Pairing a minibinder with a strand of SecB

An exposed β-strand poses a double chemical problem: a partner has to satisfy its backbone hydrogen bonds while also accommodating its side chains. At this site on SecB, a bacterial protein-export chaperone, those side chains include hydrophobic groups, threonines and glutamates, and the neighboring loops carry both acids and bases. The structures and binding changes described here are a computational model's predictions, and none is an experimental observation.

Target sequence: MKPSPIQLLQLTFKRVHVEIDPEHAPAEPPNPMTTVFVFDGVSITTEIGLAELDMAHERGPMYLVSLQLLIDNQPLASEPDRKFSPYRIDIEAAAIILLPKGAENLGSPHDLVSVNGAALLWSAIREQLLTLTSRMPAGPVMLPTVHFHDLKQSTLDPLENPAPQTEAQAKKSARAKATGKKVAPH

Starting binder, 63 residues: QPSSRLLEIFIRIDFRIDNEDGDIDITVTVTVRFNDGSSITVTVTVRIRNGDVEITISITIDR

The binder begins with its first strand laid along the target, where binder I9, I11, I13, F15 and I17 make backbone hydrogen bonds to target L50, I48, T46, I44 and G41, respectively. Each candidate is made from the best design so far, the incumbent, and compared with it. Changed positions always belong to the binder.

Candidate 1. The change is F to R at position 10, on the first strand, where the phenylalanine only grazes target I48 and G49. The calculation favors it, and it becomes the incumbent. R10 forms a salt bridge with target E47, so the likely gain comes from replacing an underused ring with a complementary charge. The binder also resettles: its I9 gains contact with target L50 and H110, while its I13 leaves target F148 and its R16 loses a salt bridge to target D81.

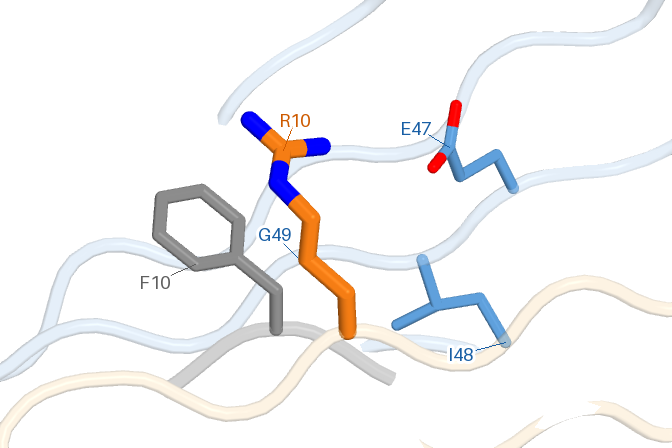
F to R at position 10 beside target E47, I48 and G49, with the old side chain gray, the new one orange and target residues blue. Dashes in these pictures mark polar contacts in a single prediction; the text goes by what most predictions agree on, which may be fewer bonds.

Candidate 2. This combines L to K at position 7 with D to F at position 25. L7, early in the first strand, brushes target L50, A51 and E52; D25, on the second strand, lies near the like charge of target E79. The pair is disfavored. K7 makes the same faint contacts without bridging to E52, and F25 finds no lasting partner. Removing an apparent repulsion is not enough here, and the contacts do not show which change is costly.

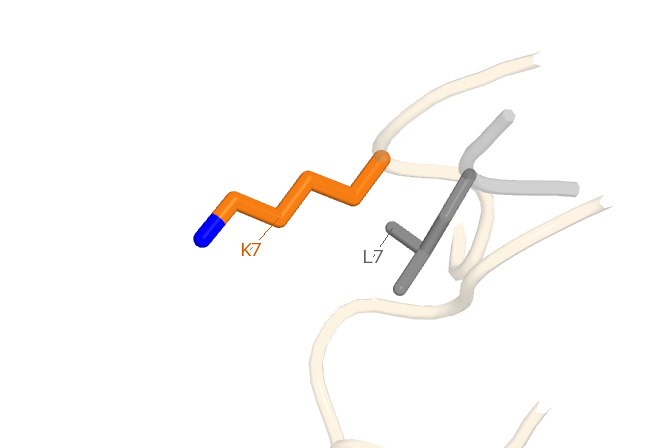
L to K at position 7, with no target residue close enough to draw.

Candidate 3. The change is N to Y at position 35, a loop residue with no stable target contact. The calculation is indifferent, and the incumbent stays. The tyrosine just reaches target E52, apparently too lightly to matter.

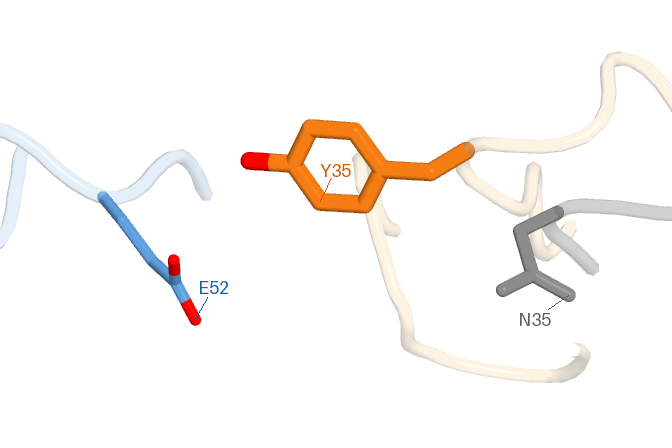
N to Y at position 35, with target E52.

Candidate 4. D to R at position 62 reverses a charge on the fourth strand, where the aspartate holds nothing on the target. The result is about level with the incumbent, which is kept. R62 has no partner either, which probably explains the small effect, although binder D14 loses its packing against target T45.

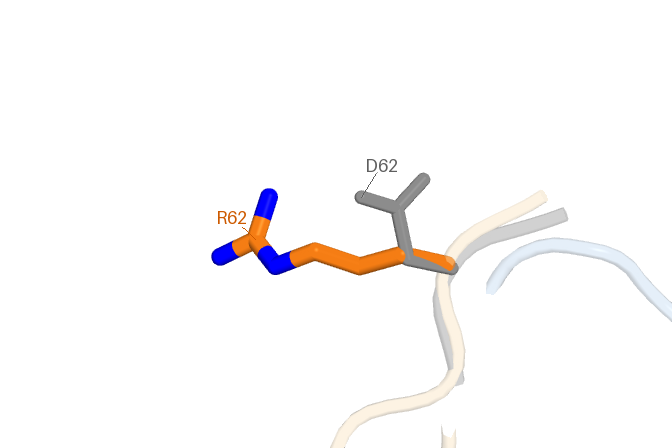
D to R at position 62, with the old binder overlaid on the new pose and no target residue near enough to draw.

Candidate 5. The first strand takes L to Y at position 7, I to L at 13, D to Q at 14 and R to Y at 16. L7 skims target L50 to E52, I13 pairs with the backbone of target T46, D14 hydrogen-bonds to target T45, and R16 rests against target G41, V42, S43 and R82. This set is strongly disfavored, and the model cannot place the binder reliably. Altering so much of the pairing strand may undermine its fit, but no single change can be blamed.

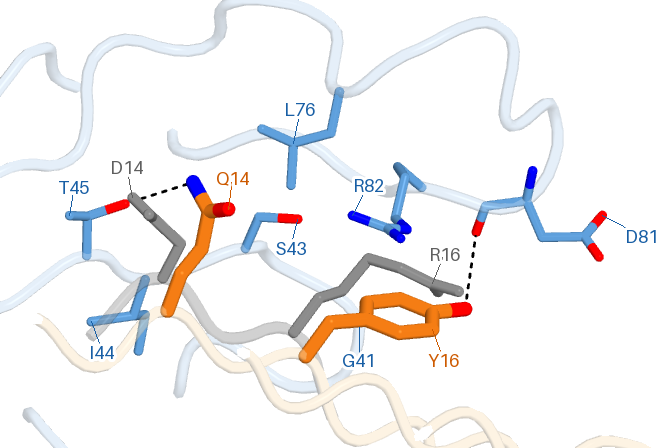
R to Y at position 16 and D to Q at position 14, with target residues including G41, S43, T45 and R82.

Candidate 6. The change is R to D at position 47, on the third strand, where the arginine lightly touches target E79. The calculation disfavors it. D47 has no lasting contact, and as the binder moves, its I9 lets go of target L50 and H110 while its I13 regains target F148. A positive charge plausibly suits the neighborhood of E79 better than another acid, even without a salt bridge.

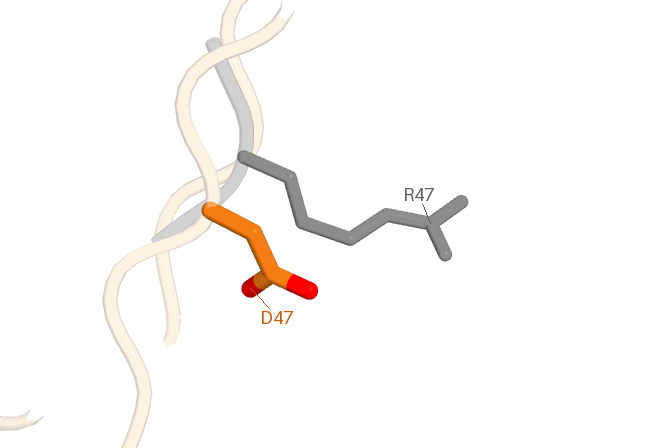
R to D at position 47, with the old binder overlaid on the new pose and no target residue in drawing range.

Candidate 7. D to E at position 18 lengthens an acid at the end of the first strand. D18 lies against target G41 and forms a salt bridge with target K83, but also sits near the negative target D40. The longer acid is disfavored. E18 keeps the G41 and K83 contacts and escapes D40, yet binder N19 loses a hydrogen bond to D40. The shorter side chain may position the adjoining loop better.

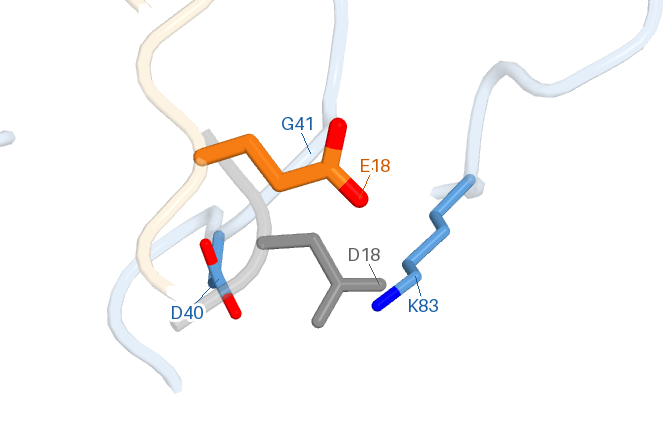
D to E at position 18, with target D40, G41 and K83.

Candidate 8. The changes are R to K at position 16 and E to D at position 20. R16 contacts target G41 to S43 and R82, and E20, in the following loop, forms a salt bridge with target K83. Although both charges are preserved, the calculation disfavors the pair. K16 trades R82 for a salt bridge to target E79, while D20 loses K83 and lies near target D40. Binder D18 also loses K83, and binder N19 a hydrogen bond to D40. Side-chain reach seems to matter here, though the two changes cannot be separated.

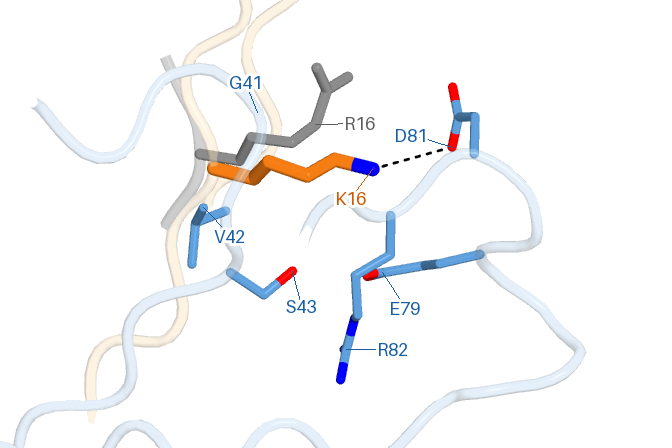
R to K at position 16, with the old binder overlaid on the new pose, near target G41, V42, S43, E79, D81 and R82.

Candidate 9. The change is F to I at position 15, where the residue pairs with the backbone of target I44 and sets its ring against target I44 and W122. This candidate is disfavored. I15 keeps the backbone pairing but touches target V146 instead, and binder I9 and D14 lose packing along the strand. The branched side chain may fit awkwardly beside I44, shifting the rest of the interface.

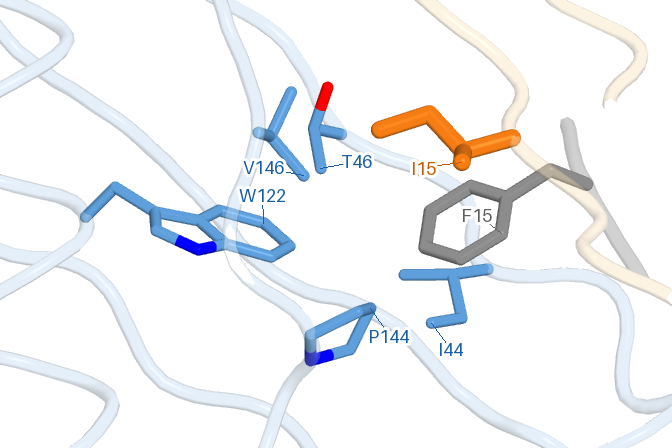
F to I at position 15, with target I44, T46, W122, P144 and V146.

Candidate 10. Here F to Q at position 15 comes with D to K at position 23. F15 again starts against target I44 and W122, while D23, on the second strand, has no regular partner. The calculation favors this pair, making it the new incumbent. Q15 retains both backbone pairing and side-chain contact with I44 but leaves W122, so the aromatic contact is evidently dispensable. K23 makes no stable contact, though it could help by reducing negative charge near an acidic surface. Neither change can be credited alone.

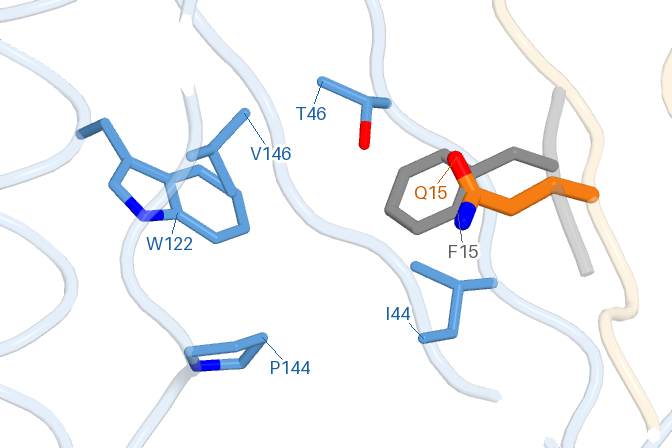
F to Q at position 15, with target I44, T46, W122, P144 and V146.

Candidate 11. The changes are R to Y at position 12, E to R at 20, K to N at 23 and R to T at 63. R12 leans on target T45, E20 bridges to target K83, K23 has no steady partner, and the terminal R63 meets target K182. The combination is heavily disfavored, and no dependable binding arrangement emerges. Putting a positive charge where an acid met K83 is one plausible cause, but the other changes may contribute.

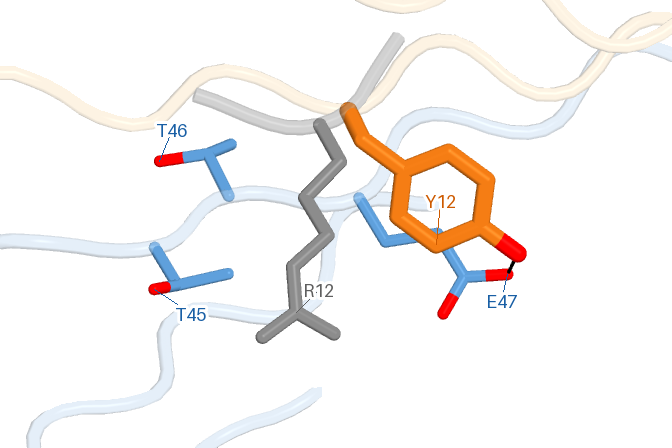
R to Y at position 12, with target T45, T46 and E47.

Candidate 12. T to E at position 60 adds an acid to the fourth strand, at a residue with no sustained target contact. It is neither favored nor disfavored, and the incumbent stands. E60 is likewise unengaged, consistent with a tolerant position outside the interface.

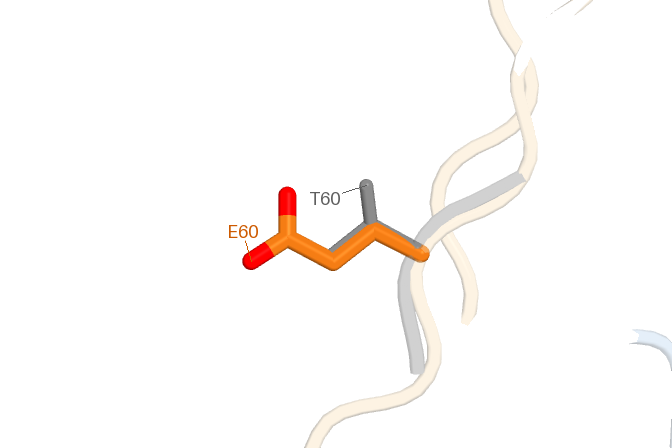
T to E at position 60, with the old binder overlaid on the new pose and no target residue close enough to show.

Candidate 13. This makes R to F at position 10, Q to F at 15, E to D at 20 and D to R at 25. R10 bridges to target E47 and touches target G49, Q15 lies along target I44, E20 bridges to target K83, and D25 sits near target E79. The calculation strongly disfavors it and leaves the binder's placement uncertain. Giving up the residues that meet E47 and K83 together could explain this, although each change's share is unknown.

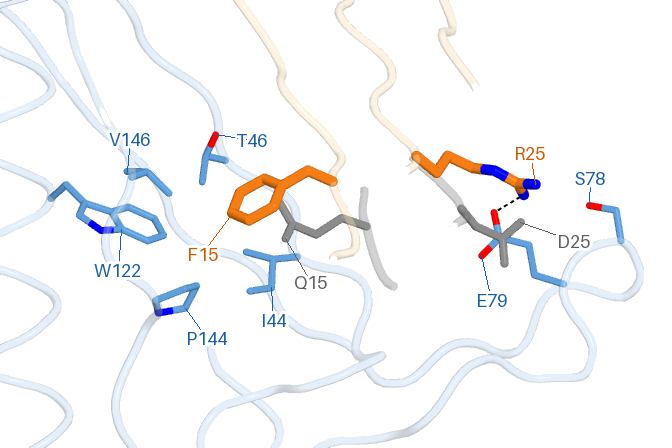
Q to F at position 15 and D to R at position 25, with target residues including I44, E79 and W122.

Candidate 14. The changes are I to V at position 11, which pairs with the backbone of target I48, and R to K at position 63, which touches target K182. The calculation finds little difference, so neither is carried forward. V11 preserves the pairing, as might be expected of another strand-forming residue. K63 loses the K182 contact, which therefore seems to contribute little.

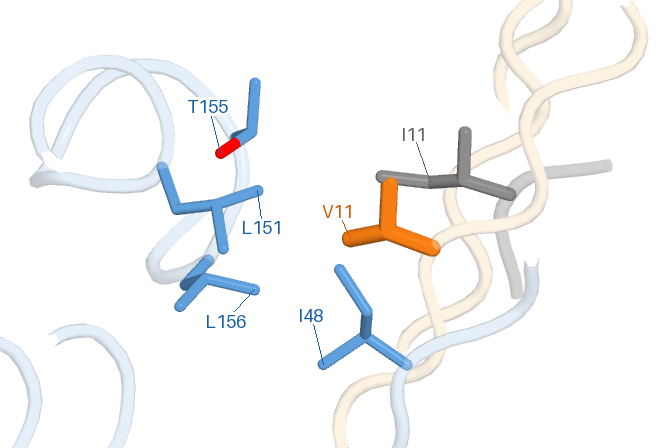
I to V at position 11, with target I48, L151, T155 and L156.

Candidate 15. D to E at position 18 is joined by I to R at position 40. D18 engages target G41 and K83 near D40, whereas I40, on the third strand, has no steady target contact in the incumbent. This candidate is disfavored by a wide margin. The binder adopts another orientation, in which neither new residue holds the target. E18 alone was less costly on the previous incumbent, so the arginine may add to the damage, perhaps by disturbing the binder's own hydrophobic packing.

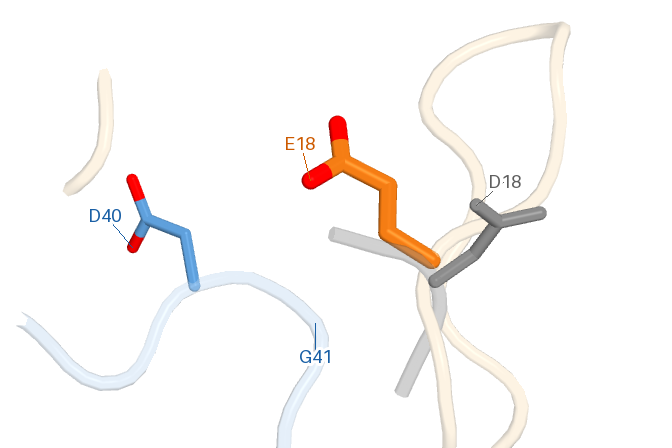
D to E at position 18, with the old binder overlaid on the new pose, beside target D40 and G41.

Candidate 16. The changes are L to I at position 6, N to Y at 35, T to E at 60 and D to R at 62. L6, in the loop before the first strand, grazes target E52 and H110; the others have no consistent contacts. Together they are favored, and this becomes the incumbent. Y35 now hydrogen-bonds to target E52, I6 keeps the same light contacts, and E60 and R62 remain unengaged. The hydrogen bond is a plausible contributor, but the changes at 35, 60 and 62 were each about neutral alone, and I6 is untested alone, so the gain belongs to the set.

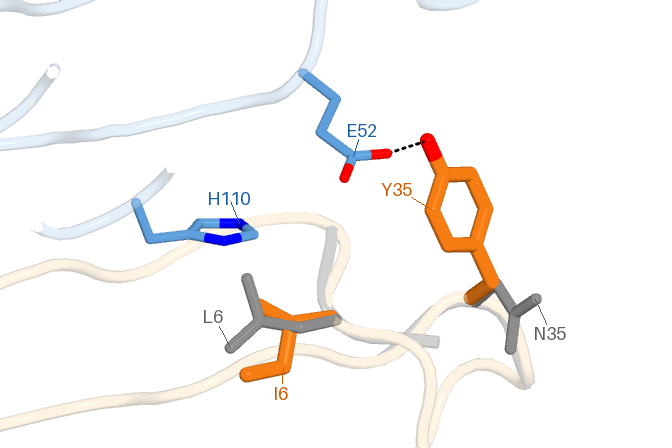
L to I at position 6 and N to Y at position 35, with the old binder overlaid on the new pose, near target E52 and H110.

Candidate 17. This combines I to N at position 13, Q to V at 15, V to W at 44 and R to Y at 49. I13 and Q15 pair with target T46 and I44, and Q15 also has side-chain contact with I44. On the third strand, V44 and R49 brush target P158 and E79, respectively. The calculation disfavors the set. Backbone pairing survives and N13 adds a hydrogen bond to T46, but V15 no longer packs against I44, and W44 and Y49 find no partners. The loss at position 15 echoes candidate 9, though any of the changes could be responsible.

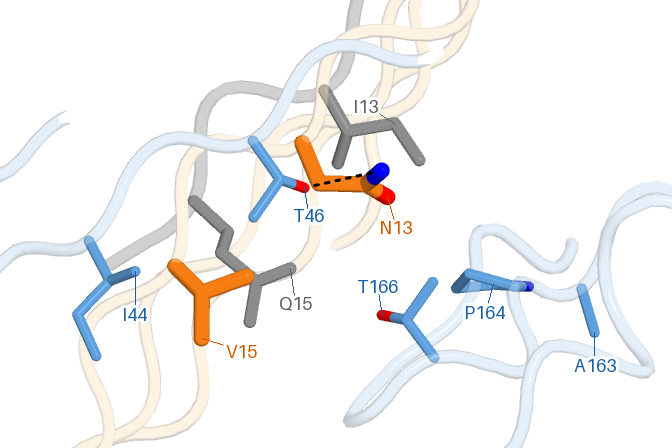
I to N at position 13 and Q to V at position 15, with target I44, T46, A163, P164 and T166.

The best design overall is candidate 16, carrying I6, R10, Q15, K23, Y35, E60 and R62. It is strongly favored over the starting binder, and its interface is predicted with confidence.

Final binder: QPSSRILEIRIRIDQRIDNEDGKIDITVTVTVRFYDGSSITVTVTVRIRNGDVEITISIEIRR

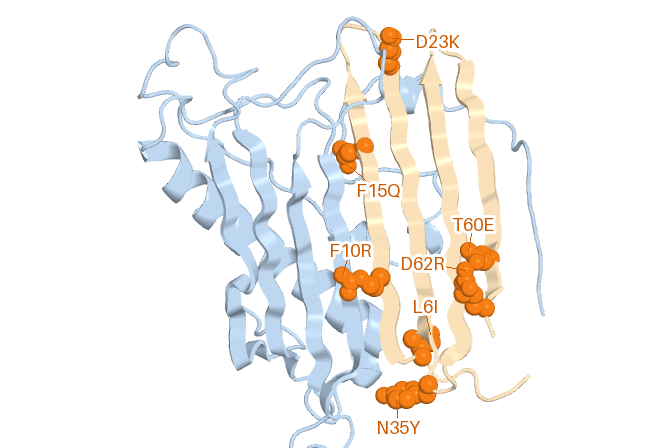
The whole final complex, with the target pale blue, the binder pale orange and side chains that differ from the start as orange spheres.

The predictions favor a binder that pairs continuously with the target strand, using binder positions 7, 9, 11, 13, 15 and 17 against target E52, L50, I48, T46, I44 and G41. Strand-forming hydrophobic residues serve at most of these positions, with valine tolerated at 11. At 15, the favored designs end up with an unbranched glutamine that stays against I44, whereas isoleucine and valine appear only in disfavored candidates.

The best-supported side-chain preference is arginine at binder position 10, facing target E47. Binder R12 and D14 cover target T45, and target E52 accepts a salt bridge from binder R5 and a hydrogen bond from binder Y35. At the other end, the predictions favor keeping binder R16 against target G41, and binder D18 and E20 at their present lengths to meet target K83, with binder N19 bonded to target D40.

They weigh against an acid at binder position 47, near target E79, and against extensive replacement of the pairing strand or its charged partners. Around target D40 and K83, even changes that preserve charge are disfavored by the calculation.